Q: The target is erythropoietin from Osteoglossocephalai.

Target sequence: MFHGSGLFALLLMVLEWTRPGLSSPLRPICDLRVLDHFIKEAWDAEAAMRTCKDDCSIATNVTVPLTRVDFEVWEAMNIEEQAQEVQSGLHMLNEAIGSLQISNQTEVLQSHIDASIRNIASIRQVLRSLSIPEYVPPTSSGEDKETQKISSISELFQVHVNFLRGKARLLLANAPVCRQGVS

Starting minibinder: GPSVDEEYARSYLRYLFRQYGKTLSPDDLLDEFLFHFMGQIHSEEDRAALEDIFDEEAAAWRAAQ

Folding the sequences together gives this model.
């Protein structure tokens, strides 16, 4: 008889003490300061890329997302549509930054490139913690997101910063689990 | 003069007020707005222009409530 009460109290204590760290991070990361940290690092990377002098052109143009937001269109999207726009943009930026194999990179510039790739992976983990859908490649044809082609490393990192400050941040701020725990 | 994209700034502010106008303070909304446009702020004139736009849109939001 008394096992039920004591077991329940013990179970509650264990759940409280071990809940977030027991098996995996189940708690959503709603604090935008986490993303703002990655935005600051992207800003620092862009500033560093402006110091690149010779061979700072990308030999083959890279495809990157548009960063300007049409807020009426954005607001009309459901969370899955917003997620796919952000996930597609993160995918494009990951591919473009990961393709930077220029022969003249200094250790400083390479460090920023490597950090940017790790940070994109970390941002995807934050999105996963918010139950935001994963990237889904478009079907074999027909579904084109508006994109742009660029050939400058500095422009690439400007796009990266502006994409994170814009669409990525808007998605995080709009995540349903973070907007009062509704549903 | 200021280099701020006024139409874009107003569209973002209207979005912010629609989404968060009842849950965030005016100071928090201003901080959010200025954070988005920090890359366009090159002078005190740029900042003042953004703050004027914010004040106008905030007043319009309050009047519509």
């Amino acid at each position: 008889m008394f096992h039920g009460s004591g077991l329940f109290a013990l179970l509650l204590m264990v759940l409280e003490w071990t809940r977030p760290g027991l098996s995996s991070p189940l708690r959503p990361i709603c604090d935008l300061r986490v993303l703002d940290h990655f935005i600051k690092e992207a800003w620092d990377a862009e500033a560093a890329m402006r110091t690149c002098k010779d061979d700072c052109s990308i030999a083959t143009n890279v495809t990157v997302p548009l960063t300007r937001v049409d807020f009426e269109v954005w607001e009309a999207m459901n969370i899955e549509e917003q997620a796919q726009e952000v996930q597609s943009g993160l995918h494009m930026l990951n591919e473009a930054i990961g393709s930077l194999q220029i022969s003249n990179q200094t250790e400083v510039l390479q460090s920023h490139i490597d950090a940017s790739i790790r940070n994109i992976a970390s941002i995807r983990q934050v999105l996963r913690s918010l139950s935001i859908p994963e990237y889904v490649p478009p079907t074999s044809s027909g579904e084109d997101k508006e994109t742009q082609k660029i050939s400058s490393i500095s422009e690439l990192f400007q796009v990266h910063v502006n994409f994170l400050r814009g669409k990525a941040r808007l998605l995080l701020a709009n995540a349903p689990v973070c907007r009062q725990g509704v549903s | 003069g200021p280099s701020v994209d006024e139409e874009y700034a107003r569209s973002y502010l209207r979005y912010l007020f629609r989404q968060y106008g009842k849950t965030l303070s005016p100071d928090d909304l201003l901080d959010e707005f200025l954070f988005h446009f920090m890359g366009q702020i090159h002078s005190e004139e740029d900042r003042a222009a953004l703050e004027d736009i914010f004040d106008e849109e905030a007043a319009a939001w309050r009047a519509a409530q």

A: All structures and effects on binding described here come from computation, not experiment.

Q: Binder R18 and E32 form salt bridges with target E75 and R169, while G39 grazes target W43 and R165. What does R18E/E32M/G39L do?

A: It is computed to be strongly unfavorable, with no reliable bound arrangement. Removing both charge pairs and placing an acid beside target E75 probably hurts, though the substitutions cannot be separated.

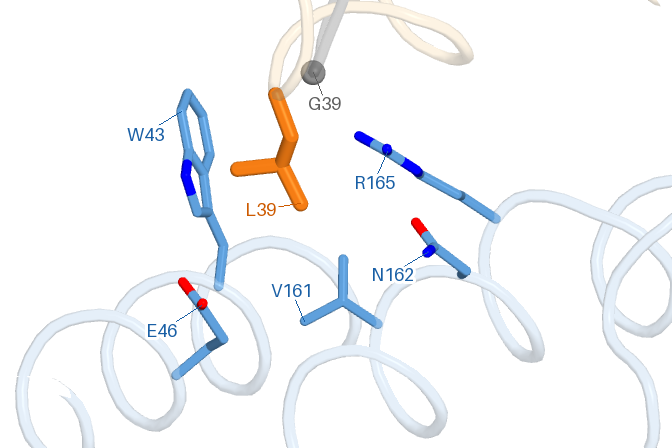
G39L near target W43 and R165, with the old side chain gray, the new one orange and target residues blue. These views use one predicted model apiece and draw its polar contacts as dashes; a bond that most other predictions lack is treated as absent in the text.

Q: Binder Y15 rests against target F71, W74, E75 and L170. What about Y15W/E32Q, which also changes the partner of target R169?

A: This variant comes out far behind in the prediction and cannot be placed with confidence. Tryptophan may be too bulky, and neutral glutamine cannot keep the salt bridge.

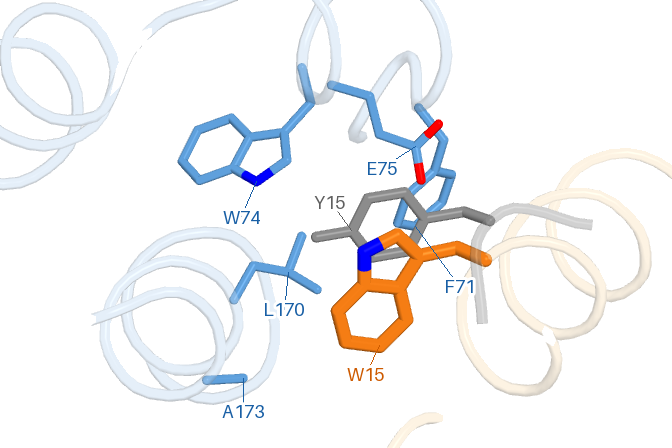
Y15W among target F71, W74, E75 and L170.

Q: Binder Y12 touches target F71, and M38 lies against target W43. How does Y12F/M38Q fare?

A: The pair is computed to be favorable and becomes the parent sequence. Both contacts persist, while binder Y15 gains a hydrogen bond to target W74 and binder Y20 settles against target R179. Shedding a hydroxyl may suit the nonpolar surroundings of position 12, but this variant alone cannot assign credit.

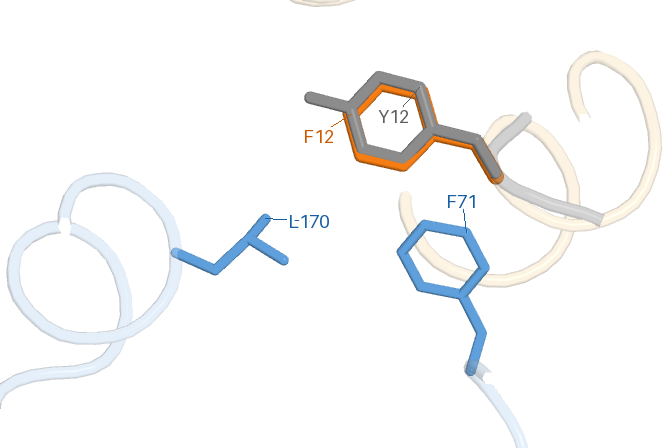
Y12F beside target F71 and L170.

Q: And R18Y/F35M? Binder R18 pairs with target E75, and F35 covers target D36, I39, R165 and R169.

A: The prediction puts it far behind. Y18 finds no lasting partner, M35 contacts only target R165, and several hydrogen bonds elsewhere disappear. Losing both a salt bridge and a broad aromatic contact is the likely cost.

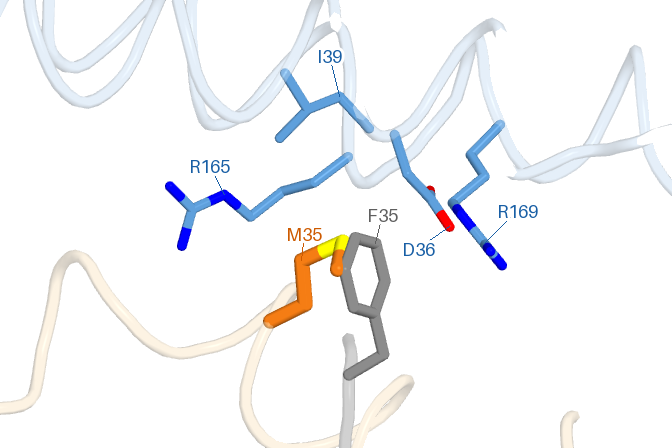
F35M with target D36, I39, R165 and R169.

Q: Binder Y20 hydrogen-bonds to the backbone of target A173 and leans on target R179. What happens with Y20R?

A: Predicted binding is essentially unchanged, so the parent sequence stays. Arginine only brushes target A173, which suggests that the tyrosine's contacts are dispensable.

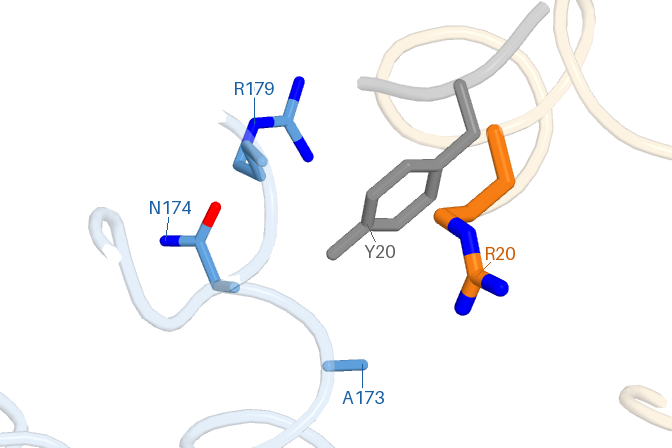
Y20R near target A173, N174 and R179.

Q: Binder S11 skims target F71, F12 packs against it, and Y15 contacts target F71, W74 and E75. What of S11I/F12L/Y15F?

A: It is computed to be highly unfavorable, leaving no trustworthy complex. Reshaping three neighbors together may spoil the fit around target F71.

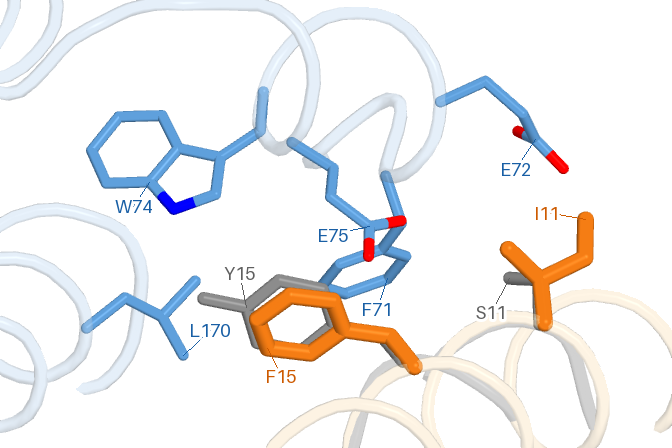
Y15F and S11I laid onto the parent's pose, near target F71, W74 and E75.

Q: F12Q/Y20L changes the ring beside target F71 and the one reaching target A173 and R179. Where does it land?

A: Far behind in the prediction, without a dependable pose. Since position 20 tolerates losing tyrosine for arginine, the polar glutamine at 12 is the likelier cause.

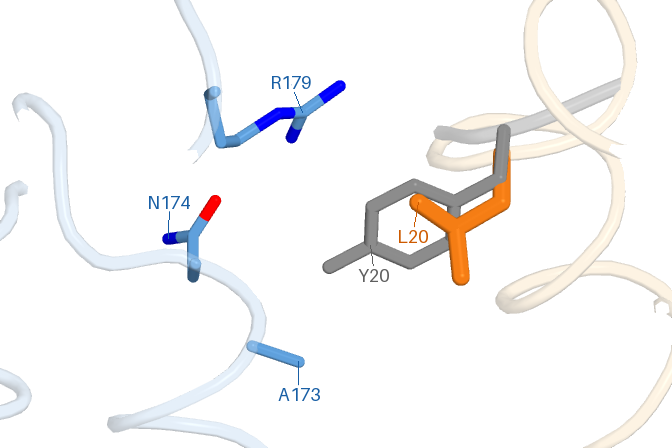
Y20L superimposed on the parent's pose, with target A173, N174 and R179.

Q: What about Y20R/D31A/F33H? Binder Y20 touches target A173 and R179, whereas D31 and F33 have no consistent target contact.

A: This combination comes out ahead in the prediction, and all three substitutions enter the parent sequence. A31 and H33 still lack steady contacts, and R20 sits near the similarly charged target R169. Binder Y15 picks up target L170, while Q19 loses its backbone hydrogen bond to target R179. These contacts do not readily explain the gain.

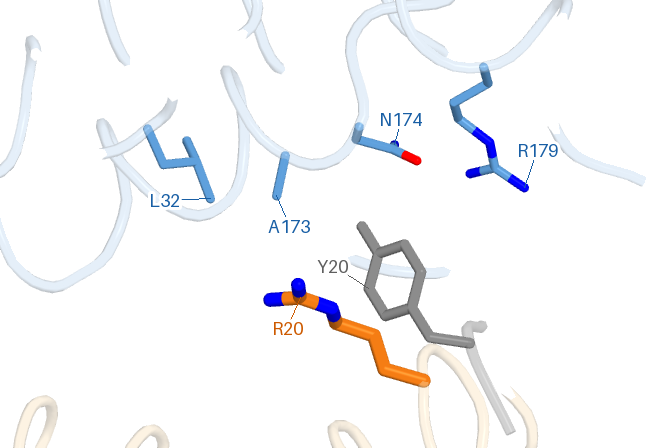
Y20R with target L32, A173, N174 and R179.

Q: Binder H36 only just reaches target R165 and G166. What does H36F do?

A: It is computed to be favorable and is carried forward. F36 packs against target F71 and G166, so a larger, less polar ring plausibly fills this space better. Binder Y15 also trades its contact with target L170 for a hydrogen bond to target N174, and binder R20 no longer lies close to target R169.

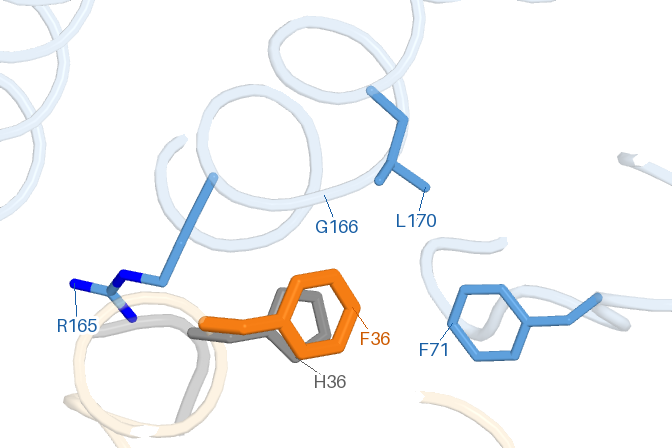
H36F amid target F71, R165, G166 and L170.

Q: Binder Y8 lies along target R68, V69 and F71, hydrogen-bonding to that valine's backbone. With S11 near target F71 and E32 paired with target R169, how does Y8W/S11A/E32R do?

A: It falls far behind in the prediction, and its placement is uncertain. Arginine would face another positive charge, and tryptophan lacks the hydroxyl that probably makes the backbone bond. Either could contribute.

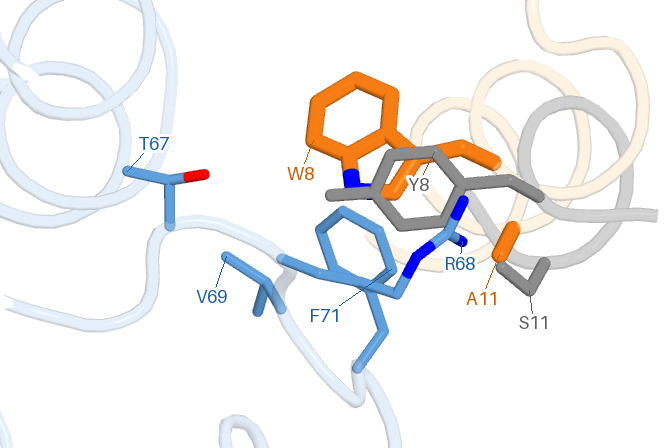
Y8W and S11A beside target T67, R68, V69 and F71.

Q: Binder Q38 rests on target W43. What if Q38M restores the starting residue?

A: The reversal is computed to be strongly unfavorable. Methionine hardly reaches target W43, binder E32 and F35 lose their salt bridge and packing with target R169, and binder Y15 loses its hydrogen bond to target W74. Glutamine therefore matters in this parent sequence, perhaps by helping seat the second helix.

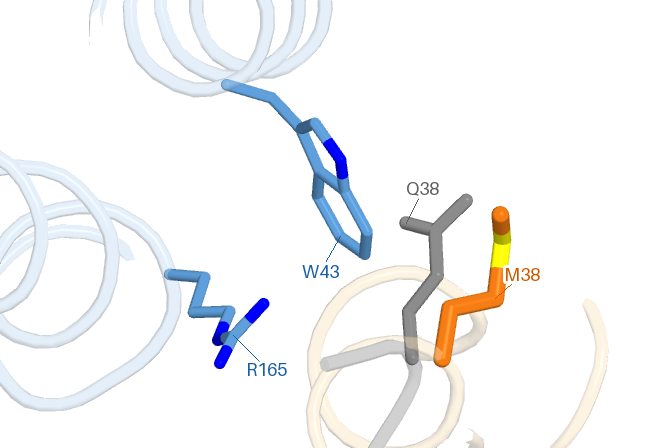
Q38M next to target W43 and R165.

Q: S11R/F12L/Y15I changes three neighbors of target F71, including the tyrosine bonded to target W74 and N174. What is the result?

A: It comes out far behind, with no credible predicted complex. Aliphatic side chains probably cannot reproduce the two rings' packing, although the arginine may also interfere.

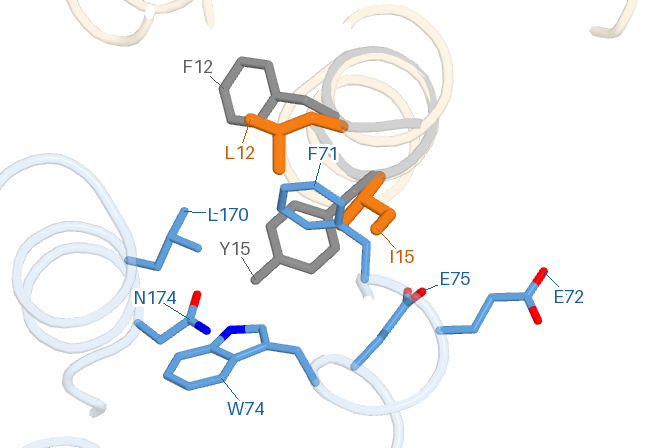
Y15I and F12L laid onto the parent's pose, near target F71, W74, E75 and L170.

Q: And Y15F alone? That tyrosine contacts target F71, W74 and E75 and hydrogen-bonds to target W74 and N174.

A: It is about level in the prediction, and the parent sequence keeps tyrosine. Phenylalanine loses the hydrogen bonds but retains the packing and adds target L170. The ring seems to matter more than the hydroxyl, which points toward S11I or F12L in the earlier S11I/F12L/Y15F variant, though the parent differs.

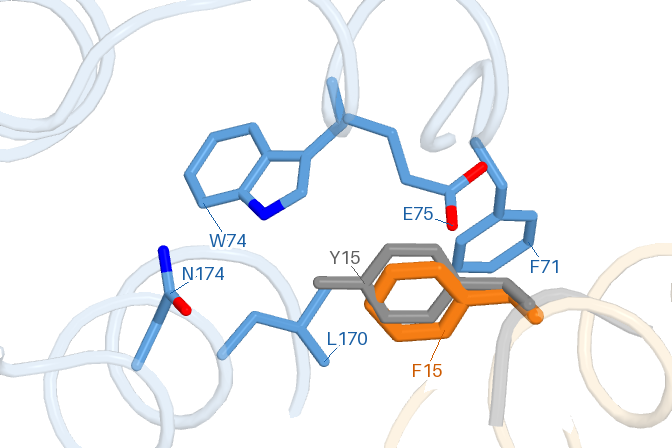
Y15F among target F71, W74, E75, L170 and N174.

Q: How about F12K/Y15F/E32Y, altering two rings on target F71 and the salt bridge to target R169?

A: The computed effect is very unfavorable, and no convincing pose emerges. With Y15F tolerated alone, suspicion falls on the charged lysine in a nonpolar patch, the missing salt bridge, or both.

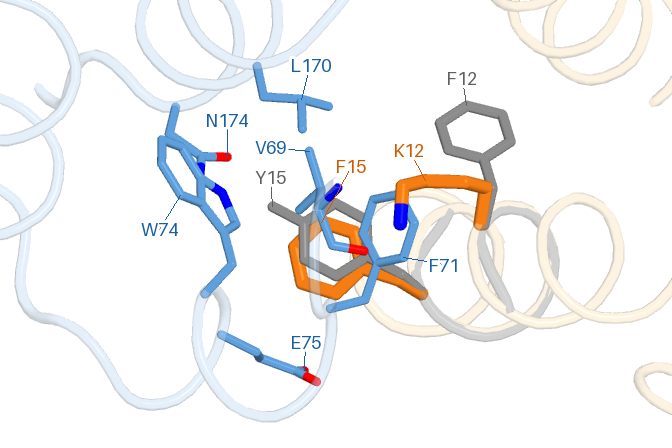
Y15F and F12K superimposed on the parent's pose, with target V69, F71, W74 and E75.

Q: Binder F12 sits against target F71. What does F12I do by itself?

A: That single substitution drops far behind in the prediction. Isoleucine still touches target F71, but binder Y15 loses its hydrogen bond to target W74. Hydrophobicity alone appears insufficient here. A preference for a flat ring would also fit the leucine, glutamine and lysine variants.

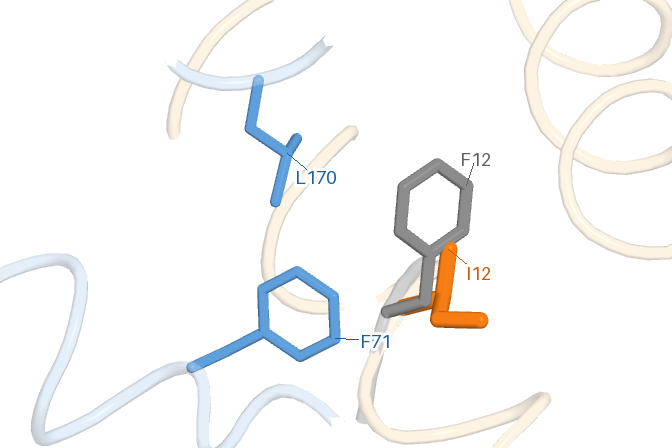
F12I beside target F71 and L170.

Q: Binder S11 grazes target F71, and R18 pairs with target E75. What follows from S11L/R18Q?

A: It is computed to be unfavorable, though less severely than F12I. Leucine packs against target F71, but binder F36 loses that contact. Q18 scarcely reaches target E75, and binder Q19 no longer hydrogen-bonds to it. The new packing apparently fails to repay these losses.

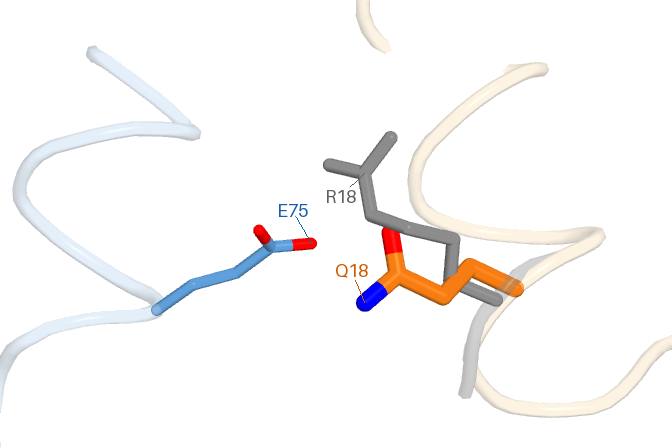
R18Q facing target E75.

Q: Binder F35 spans target D36, I39, R165 and R169. How does F35E fare?

A: The prediction leaves it far behind. Glutamate gains a salt bridge and backbone hydrogen bond with target R165, but loses target I39 and approaches the negative target D36. Binder E32 also loses its salt bridge to target R169, and Q38 its packing on target W43. A new charge pair seems a poor replacement for the ring's broad surface.

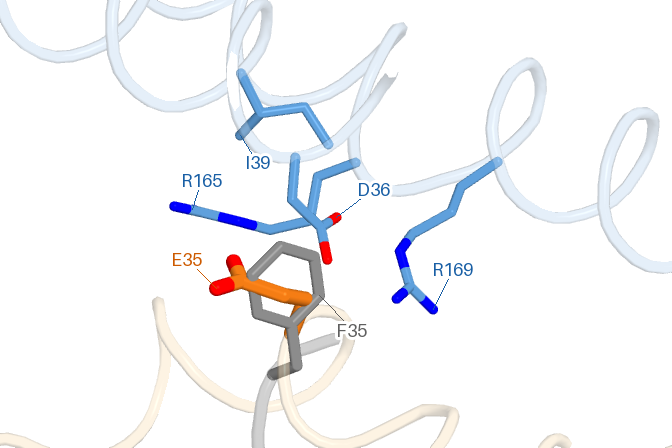
F35E with target D36, I39, R165 and R169.

Q: Which design is best overall?

A: The parent sequence carrying Y12F/Y20R/D31A/F33H/H36F/M38Q comes out far ahead of the start in the prediction, with a confidently modelled interface.

Its sequence: GPSVDEEYARSFLRYLFRQRGKTLSPDDLLAEHLFFFQGQIHSEEDRAALEDIFDEEAAAWRAAQ

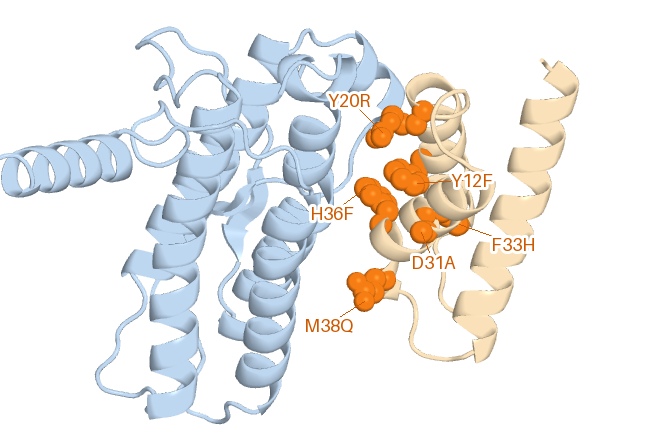
The whole final complex, with the target pale blue, the binder pale orange and side chains that differ from the start as orange spheres.

Q: What does this target want from a binder?

A: The predictions favor aromatic rings around target F71: phenylalanine at binder positions 12 and 36, and tyrosine or phenylalanine at 15. Binder Y8 joins this cluster, though its contribution is never isolated. They also favor binder F35 across target I39 and its charged neighbors, and glutamine over methionine at 38, against target W43.

Around these, the modelled interface pairs binder D5, R18 and E32 with target R68, E75 and R169, respectively. Every variant replacing R18 or E32 falls behind, always with other substitutions present, while D5 is untested. Position 20 accepts tyrosine or arginine.

The predictions argue against nonaromatic residues at 12 or 35, and against giving up complementary charges at 18 and 32.